# Side-chain chemistry at the surface of Dcm methylase

The site on Dcm methylase considered here mixes charged side chains with aromatic rings and exposed backbone. A binder has to cover the greasy parts while replacing the water that satisfies the polar ones. Here a helical minibinder of 75 residues faces that problem. All the structures and binding effects below come from computation, and none has been measured.

Target sequence: MKAAIFLYDLTGIMAQPWIRNGYKCFCFDGQHPEGVTDADTNHVKVGMWLENDESTLDKIIDIIGDNEVKFVFGFPECTDLAVSGAVHFKKKLEADPECQIRATERAKFVQVVADHWNAPWGAENPVSVLATLWRKPDFNFHPYEYGGYLPSDDVHPLYPEYIAPRDAYPKKTCIWSGNGFLQPDKRAVIPEDGFSRQHKLLGGKSLKTKNIRSATPRGFAEAVFQTNGSVSFA

Starting binder: MKEKLKKMSDEELLDDLLIGFQEFQMADAPIMTEKGKKNFLEMLNDYKEELLKSKIDDEEKQEALSYIDYFKDKL

Backbone model:
Amino acid sequence: MKAAIFLYDLTGIMAQPWIRNGYKCFCFDGQHPEGVTDADTNHVKVGMWLENDESTLDKIIDIIGDNEVKFVFGFPECTDLAVSGAVHFKKKLEADPECQIRATERAKFVQVVADHWNAPWGAENPVSVLATLWRKPDFNFHPYEYGGYLPSDDVHPLYPEYIAPRDAYPKKTCIWSGNGFLQPDKRAVIPEDGFSRQHKLLGGKSLKTKNIRSATPRGFAEAVFQTNGSVSFA
Amino acid sequence: MKEKLKKMSDEELLDDLLIGFQEFQMADAPIMTEKGKKNFLEMLNDYKEELLKSKIDDEEKQEALSYIDYFKDKL
Repeated sequence: MKAAIFLYDLTGIMAQPWIRNGYKCFCFDGQHPEGVTDADTNHVKVGMWLENDESTLDKIIDIIGDNEVKFVFGFPECTDLAVSGAVHFKKKLEADPECQIRATERAKFVQVVADHWNAPWGAENPVSVLATLWRKPDFNFHPYEYGGYLPSDDVHPLYPEYIAPRDAYPKKTCIWSGNGFLQPDKRAVIPEDGFSRQHKLLGGKSLKTKNIRSATPRGFAEAVFQTNGSVSFA
Repeated sequence: MKEKLKKMSDEELLDDLLIGFQEFQMADAPIMTEKGKKNFLEMLNDYKEELLKSKIDDEEKQEALSYIDYFKDKL
């Protein structure tokens, strides 16, 4: 069966267009229930911590089984080990070195997984911290640049109070990619308010704030599938 | 915005400002309407007001204030 792998992916938003088009999608995240869960038709959640090592890769290969992986996408990010306390603000802007190293290893692991199947891959990070330690991003975008992939009467299905319709908000996002991944054509909408409702309304380190601020833009998810995917009938 | 910032510790205030700057990165500033520029300026002024009231040490406070002023000049 044609499959796609999503690494460091709690929400499954990037997977949704693939699922709807007949792909078996495996969403890996340490915060999922431990083991393998059939969450919905063609939506498999896998609870495990993902390290850039052969043991982790071997476990992923075993879980995928005989499925034919056609796409891999990951959301590598820093852990909450980021600097706290009375630290110089300028140094915070230069990013925590430990966070950069961890995010870089996570991004490299996305490529390692994809290379096993020679699959197109992408890795998303909201800040271009990886450029210093690894390489320049292949492109960047703001969510509003892909808002036109969503209906004109769009309402966010999970966070309608915090995420503008059609993803009409800015949040600089960088993409590293390989194995023939194609950047989608943009269909921009106008972010009328100039900054995100998430940033205006939410703050601090609560799980609610983290989940809402880190939600994958649905317009970009649709665009990625339309550009890199095809309808799959098993 | 002001009510969110008034509830923050000094560390949370600096972290929240950093997150905002990372999202809007000055070299790749998003397209802004006149409404958007006004809203963004108001946000920067709210941060400045709370920074001036804070107990953050003077060196760190001045660094944060200088980044706010730099970003205002880009609007």

Each round edits the binder and compares the result with the baseline, the best design so far.

## The binder's central loop and the helices around it

Round 1. What do Q25G and P30V, both in the central loop, do to the starting design?

Prediction: They are expected to reduce affinity sharply, so the baseline stays. Q25 rests against target K172 and P30 against target Y144, but the variant has no reliable pose. Glycine adds backbone freedom and losing proline removes a restraint, so the loop may become too loose.

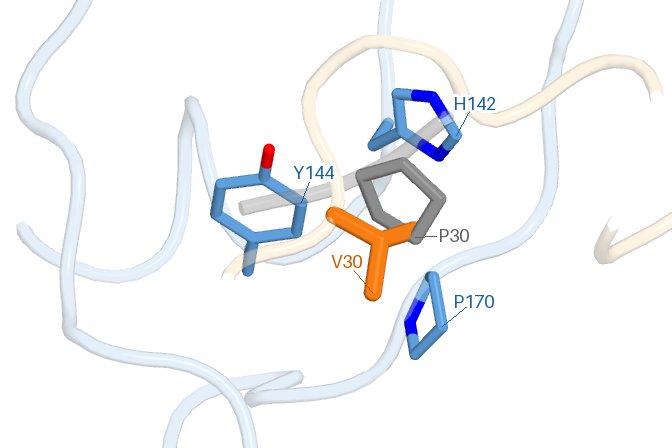
P30V beside target H142, Y144 and P170, with the old side chain gray, the new one orange and target residues blue. These views use one predicted model apiece and draw its polar contacts as dashes; the discussion ignores those that don't recur across predictions.

Round 2. How does the binder respond to M8A in helix 1's trailing loop and I31V in the central loop?

Prediction: Binding is predicted to weaken, and neither edit is kept. Alanine loses methionine's contact with target G203. Valine retains the backbone hydrogen bond to target Y144 but no longer packs against it. Both shorter side chains probably leave nonpolar surface uncovered.

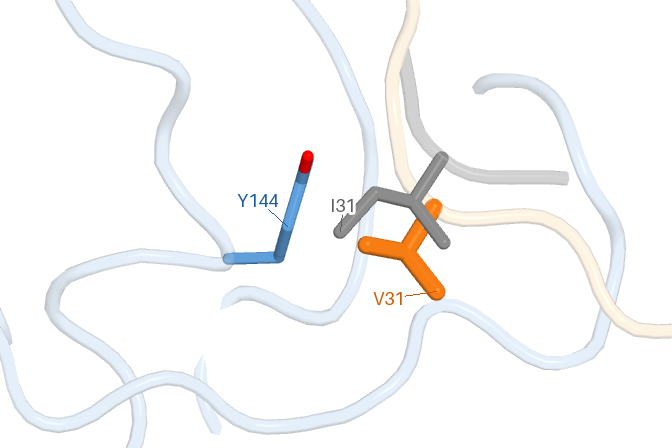
I31V beside target Y144.

Round 3. What follows from N39A in helix 3 and A64M in helix 4?

Prediction: A large drop in affinity is expected, and the pair is discarded. N39 hydrogen-bonds to the backbone of target D193 and touches target F195; alanine does neither. A64 fits against target F89, whereas methionine only grazes target G85. Binder L14 and L17 also lose that ring, suggesting that the longer side chain crowds the patch.

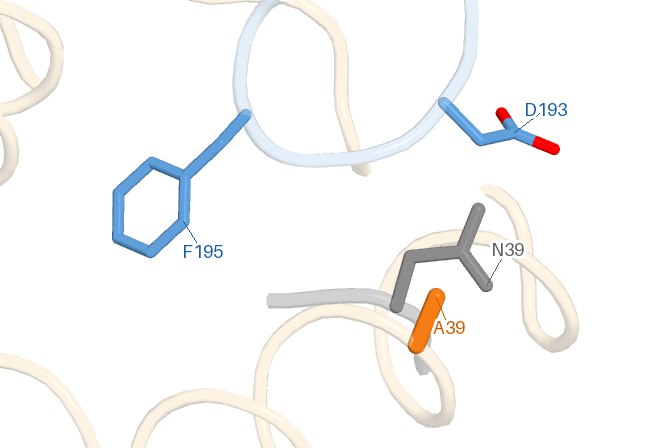
N39A beside target D193 and F195.

Round 4. What about F40Y in helix 3 with E63D in helix 4?

Prediction: The pair is predicted to strengthen binding and becomes the baseline. Tyrosine keeps phenylalanine's packing on target F195 and extends it to G194. The shorter aspartate only brushes target F89 and K90, where glutamate lay against K90. Broader aromatic coverage is a plausible reason, though the edits are not separated.

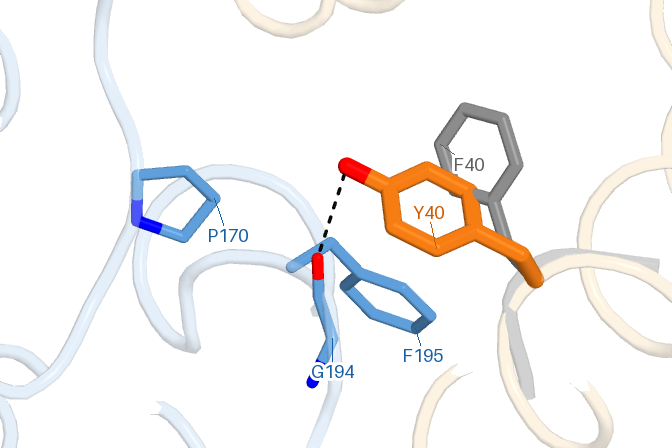
F40Y beside target P170, G194 and F195.

## Helix 2 and its neighbours

Round 5. How do I19G in helix 2 and P30D in the central loop fare?

Prediction: Modelled binding weakens greatly, and the baseline stands. I19 lies against target H199, and P30 against target H142, Y144 and P170, while the variant finds no dependable pose. Glycine may destabilize the helix, and aspartate is a poor substitute for a nonpolar ring. Both replacements of P30 accompany an uncertain pose, though each comes with a new glycine.

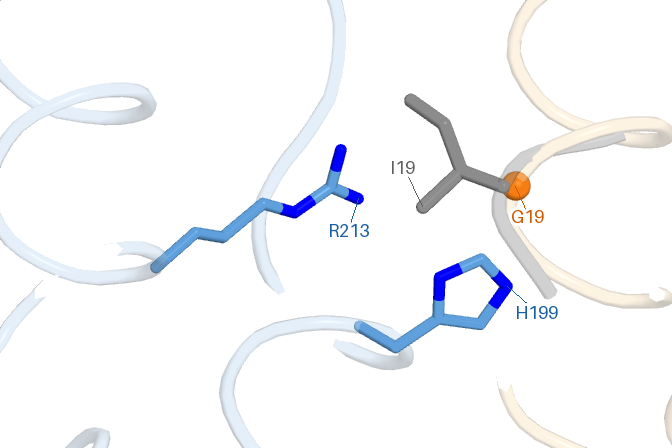
I19G beside target H199 and R213, with the variant laid onto the earlier design's pose.

Round 6. What is the effect of D15L and E23H, both in helix 2?

Prediction: They are expected to reduce affinity and are dropped. Leucine cannot form D15's salt bridge with target K92 and merely skims target L93 and K205. Histidine keeps the backbone hydrogen bond to target K172 but moves its packing from K171 to P126. Removing negative charge beside lysines probably costs attraction.

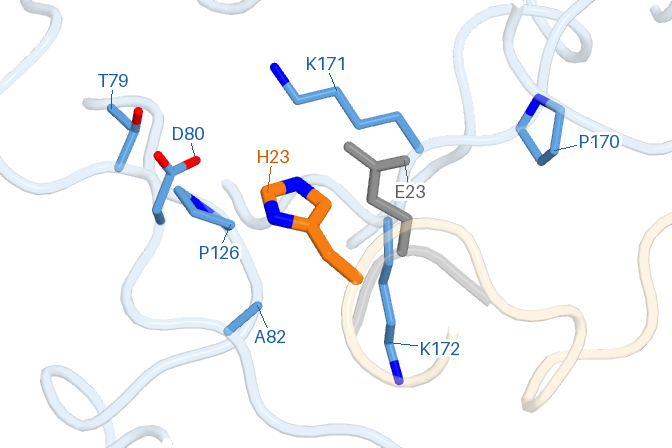
E23H among target T79, D80, A82, P126, P170, K171 and K172.

Round 7. What happens with L18A in helix 2 and D28N in the central loop?

Prediction: Weaker binding is predicted, so the baseline is unchanged. Alanine still touches target K92 but loses leucine's reach to L93. D28 forms a salt bridge with target K172 and a backbone hydrogen bond to target H142, whereas asparagine has no lasting contact. Since the two side chains are similar in shape, the charge may be what holds this position.

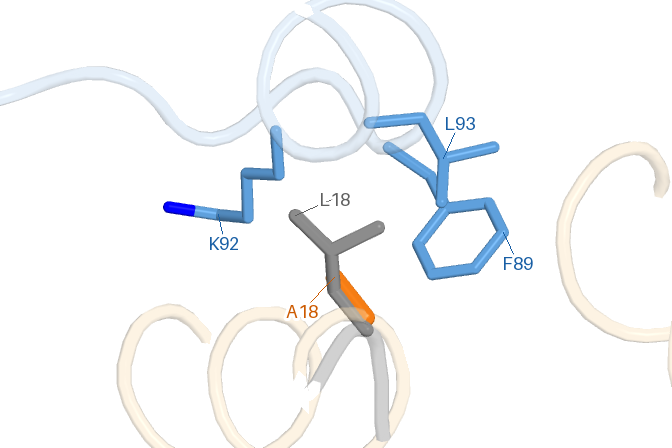
L18A beside target F89, K92 and L93.

Round 8. Where do D16Y in helix 2 and A64F in helix 4 lead?

Prediction: Affinity is expected to fall steeply, and both edits are set aside. Tyrosine trades D16's salt bridge with target R213 for hydrogen bonds and packing at target H199. Phenylalanine leaves target F89 for G85 and H88, and the whole pose shifts. As with A64M, bulk seems hard to accommodate here.

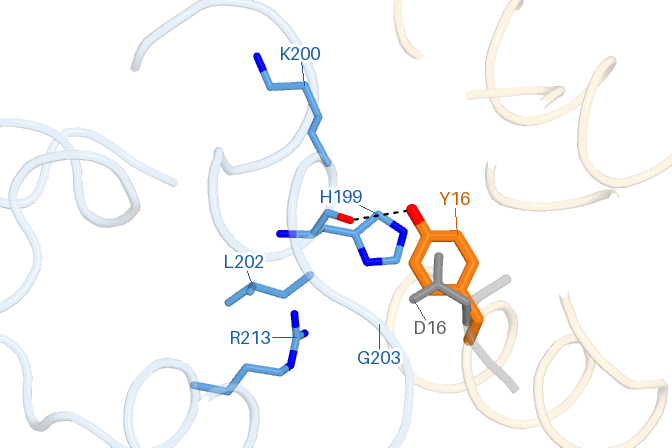
D16Y among target H199, K200, L202, G203 and R213.

## The target's F89 patch and its 190s loop

Round 9. What results from Q25G in the central loop and D63F in helix 4?

Prediction: These edits are expected to enhance affinity, and they enter the baseline. Glycine gives up Q25's hydrogen bond and most of its contact with target K172. Phenylalanine packs against target F89, K90 and L93, a fuller nonpolar contact than aspartate makes. Q25G is evidently tolerable in this setting, which casts suspicion on P30V, or the combination, in round 1.

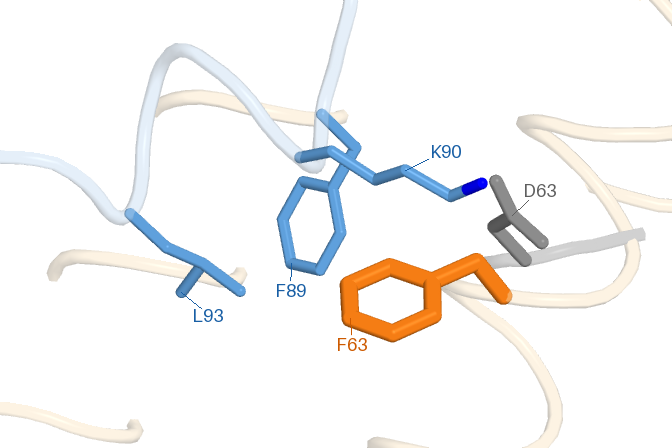
D63F beside target F89, K90 and L93.

Round 10. How does the central loop take I31M and T33G?

Prediction: Binding is predicted to weaken substantially, and the edits are not retained. Methionine still touches target Y144 but loses isoleucine's backbone hydrogen bond to it and its packing on target P191. Glycine forfeits T33's packing and hydrogen bond at target E192. The original β-branched side chains may help hold the loop in position.

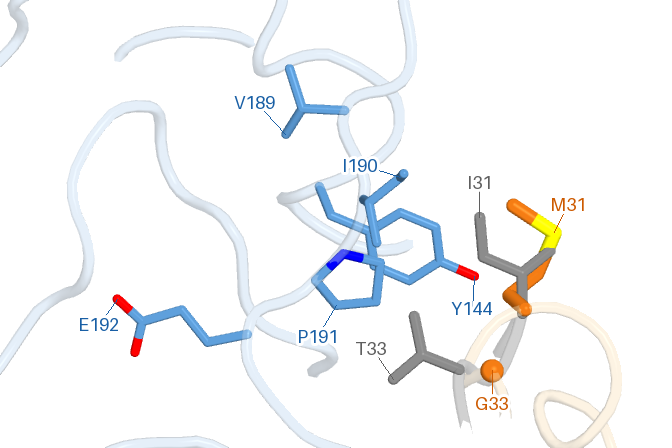
I31M and T33G beside target Y144, V189, I190, P191 and E192.

Round 11. What comes of E11I in helix 2 and N39R in helix 3?

Prediction: Computed affinity is far lower, leaving the baseline in place. Position 11 moves from target G85 to H88 as the pose shifts. Arginine loses N39's hydrogen bond to the backbone of target D193 and sits near target K200, where like charges may repel. Neither replacement tried for N39 preserves that bond.

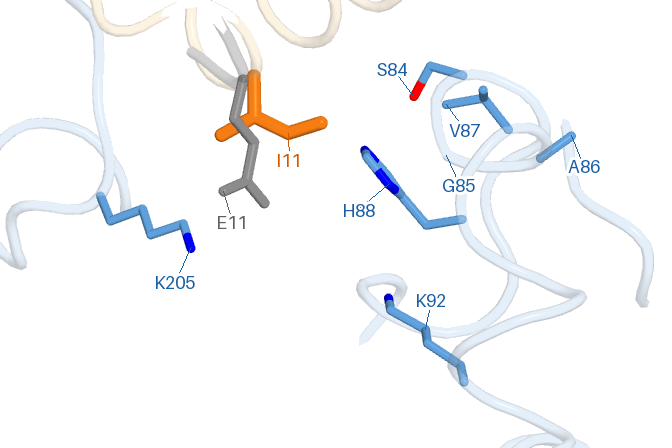
E11I among target S84, G85, A86, V87, H88, K92 and K205.

Round 12. What do F24Y in helix 2 and Y40M in helix 3 do?

Prediction: They are predicted to weaken binding greatly and are left out. Either ring at position 24 only grazes target H142, and methionine meets target G194 and F195 as tyrosine does. Elsewhere, binder D28 stops packing on target K172 and binder I31 on target Y144. The contacts at the edited positions do not explain so large a loss.

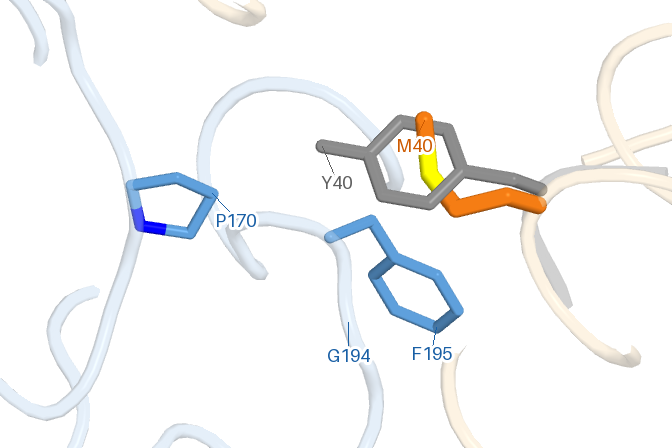
Y40M beside target P170, G194 and F195.

Round 13. How do E59I and F63D, both in helix 4, compare with the baseline?

Prediction: Stronger binding is predicted, and this design becomes the baseline. Yet isoleucine loses E59's salt bridge with target K90 and makes no stable contact, while aspartate gives up most of phenylalanine's packing on target F89, K90 and L93. Binder E60 gains contact with target F89, but the improvement remains largely unexplained. Position 63 has now changed in both directions within improved designs, so its ring appears dispensable.

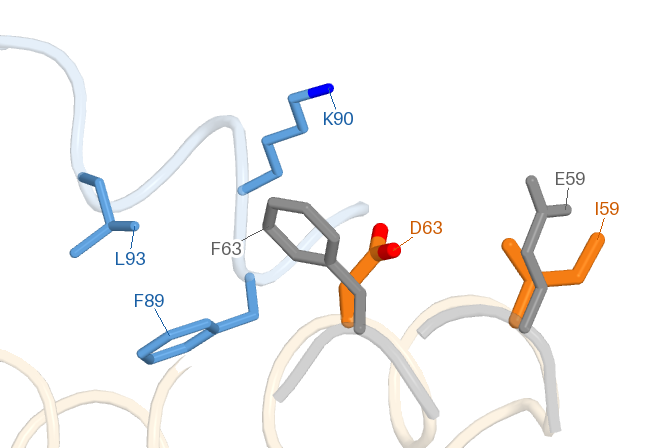
F63D and E59I beside target F89, K90 and L93.

## Around target K172 and H199

Round 14. What is the outcome of E23F in helix 2 with D28N in the central loop?

Prediction: A marked reduction in affinity is expected, and the baseline holds. Phenylalanine keeps the backbone hydrogen bond to target K172 but leaves target K171 for V127. Asparagine again loses D28's links to target H142 and K172. Together the edits remove two negative charges beside adjacent lysines, a likely source of the penalty.

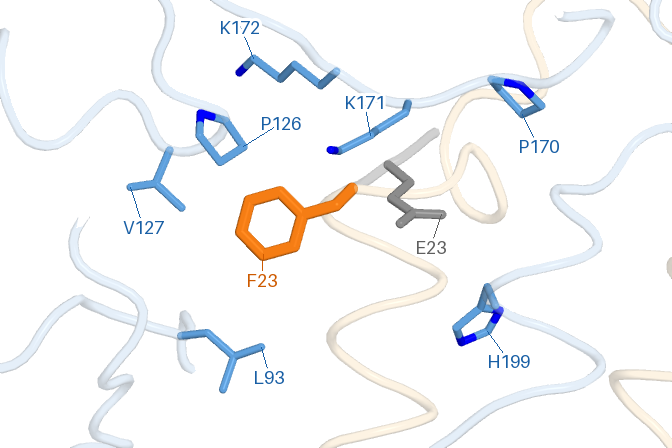
E23F among target L93, P126, V127, P170, K171, K172 and H199.

Round 15. What follows from K4D in helix 1 and D16Y in helix 2?

Prediction: The pair is predicted to weaken binding and is not adopted. K4 lies near the like-charged target R213, but it also hydrogen-bonds to the backbone of target H199 and L202. Aspartate cannot donate those bonds and only brushes target K200. Tyrosine again exchanges the salt bridge to target R213 for contacts with H199, while binder M43 and Y47 lose their hold on that histidine.

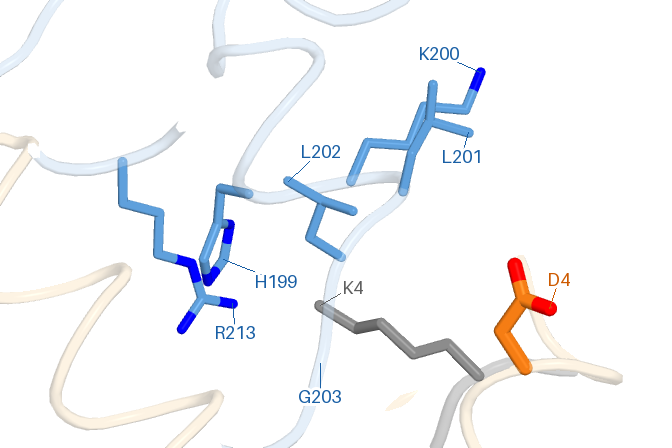
K4D among target H199, K200, L201, L202, G203 and R213.

Round 16. How do M43Y and Y47H in helix 3 affect binding?

Prediction: They are expected to reduce affinity, so the baseline remains. The new Y43 hydrogen-bonds to target H199 but loses methionine's packing on target F195. The shorter H47 loses Y47's hydrogen bond and packing with target H199. The hydrogen bond thus seems merely relocated, at a cost in packing.

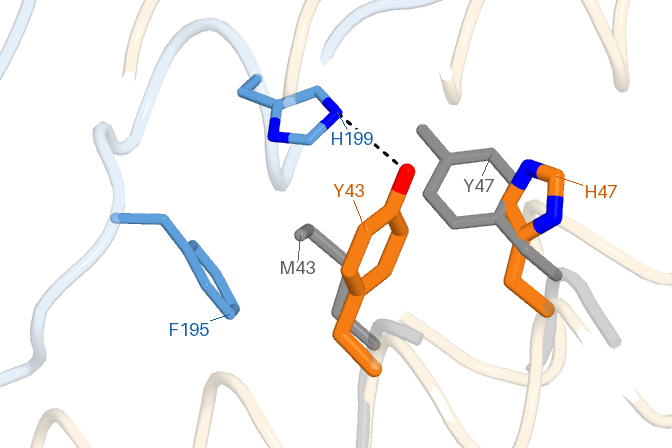
M43Y and Y47H beside target F195 and H199.

## What this target wants from a binder

The best design comes from round 13 and differs from the start by Q25G, F40Y, E59I and E63D. It is predicted to bind much more strongly, with a confidently modelled interface.

Final binder: MKEKLKKMSDEELLDDLLIGFQEFGMADAPIMTEKGKKNYLEMLNDYKEELLKSKIDDIEKQDALSYIDYFKDKL

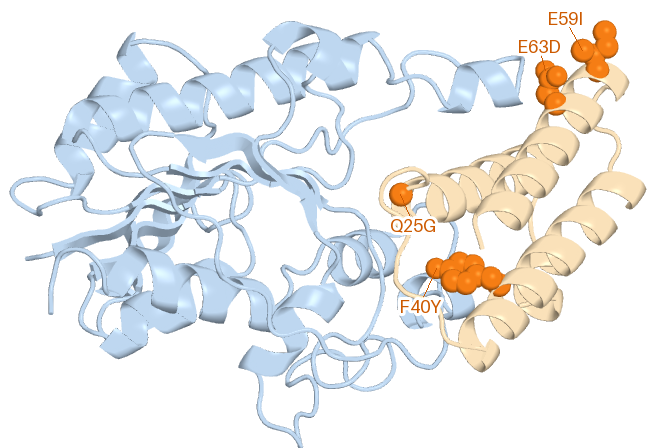
The whole final complex, with the target pale blue, the binder pale orange and side chains that differ from the start as orange spheres.

Because the edits come in pairs, preferences at single positions are inferences. The predictions favor nonpolar coverage of target F89 and L93 by binder L14, L17, L18, F21 and Y67, with a small residue at 64. They favor binder Y40 and M43 against target F195, and Y47 against target H199.

In the binder's central loop, they favor P30 and I31 against target Y144, with T33 and the nearby N39 bonding to the backbone of target E192 and D193. Acidic binder residues suit the positive sites: D15 at target K92, D16 at R213, and E23 and D28 at K171 and K172. Binder K4 suits the exposed backbone of target H199 and L202.

The predictions disfavor bulk at binder position 64, replacing P30 or N39, trimming L18 or I31, and neutralizing those acids. Binder positions 25, 59 and 63 appear more forgiving, and extra contacts there do not reliably mean stronger predicted binding.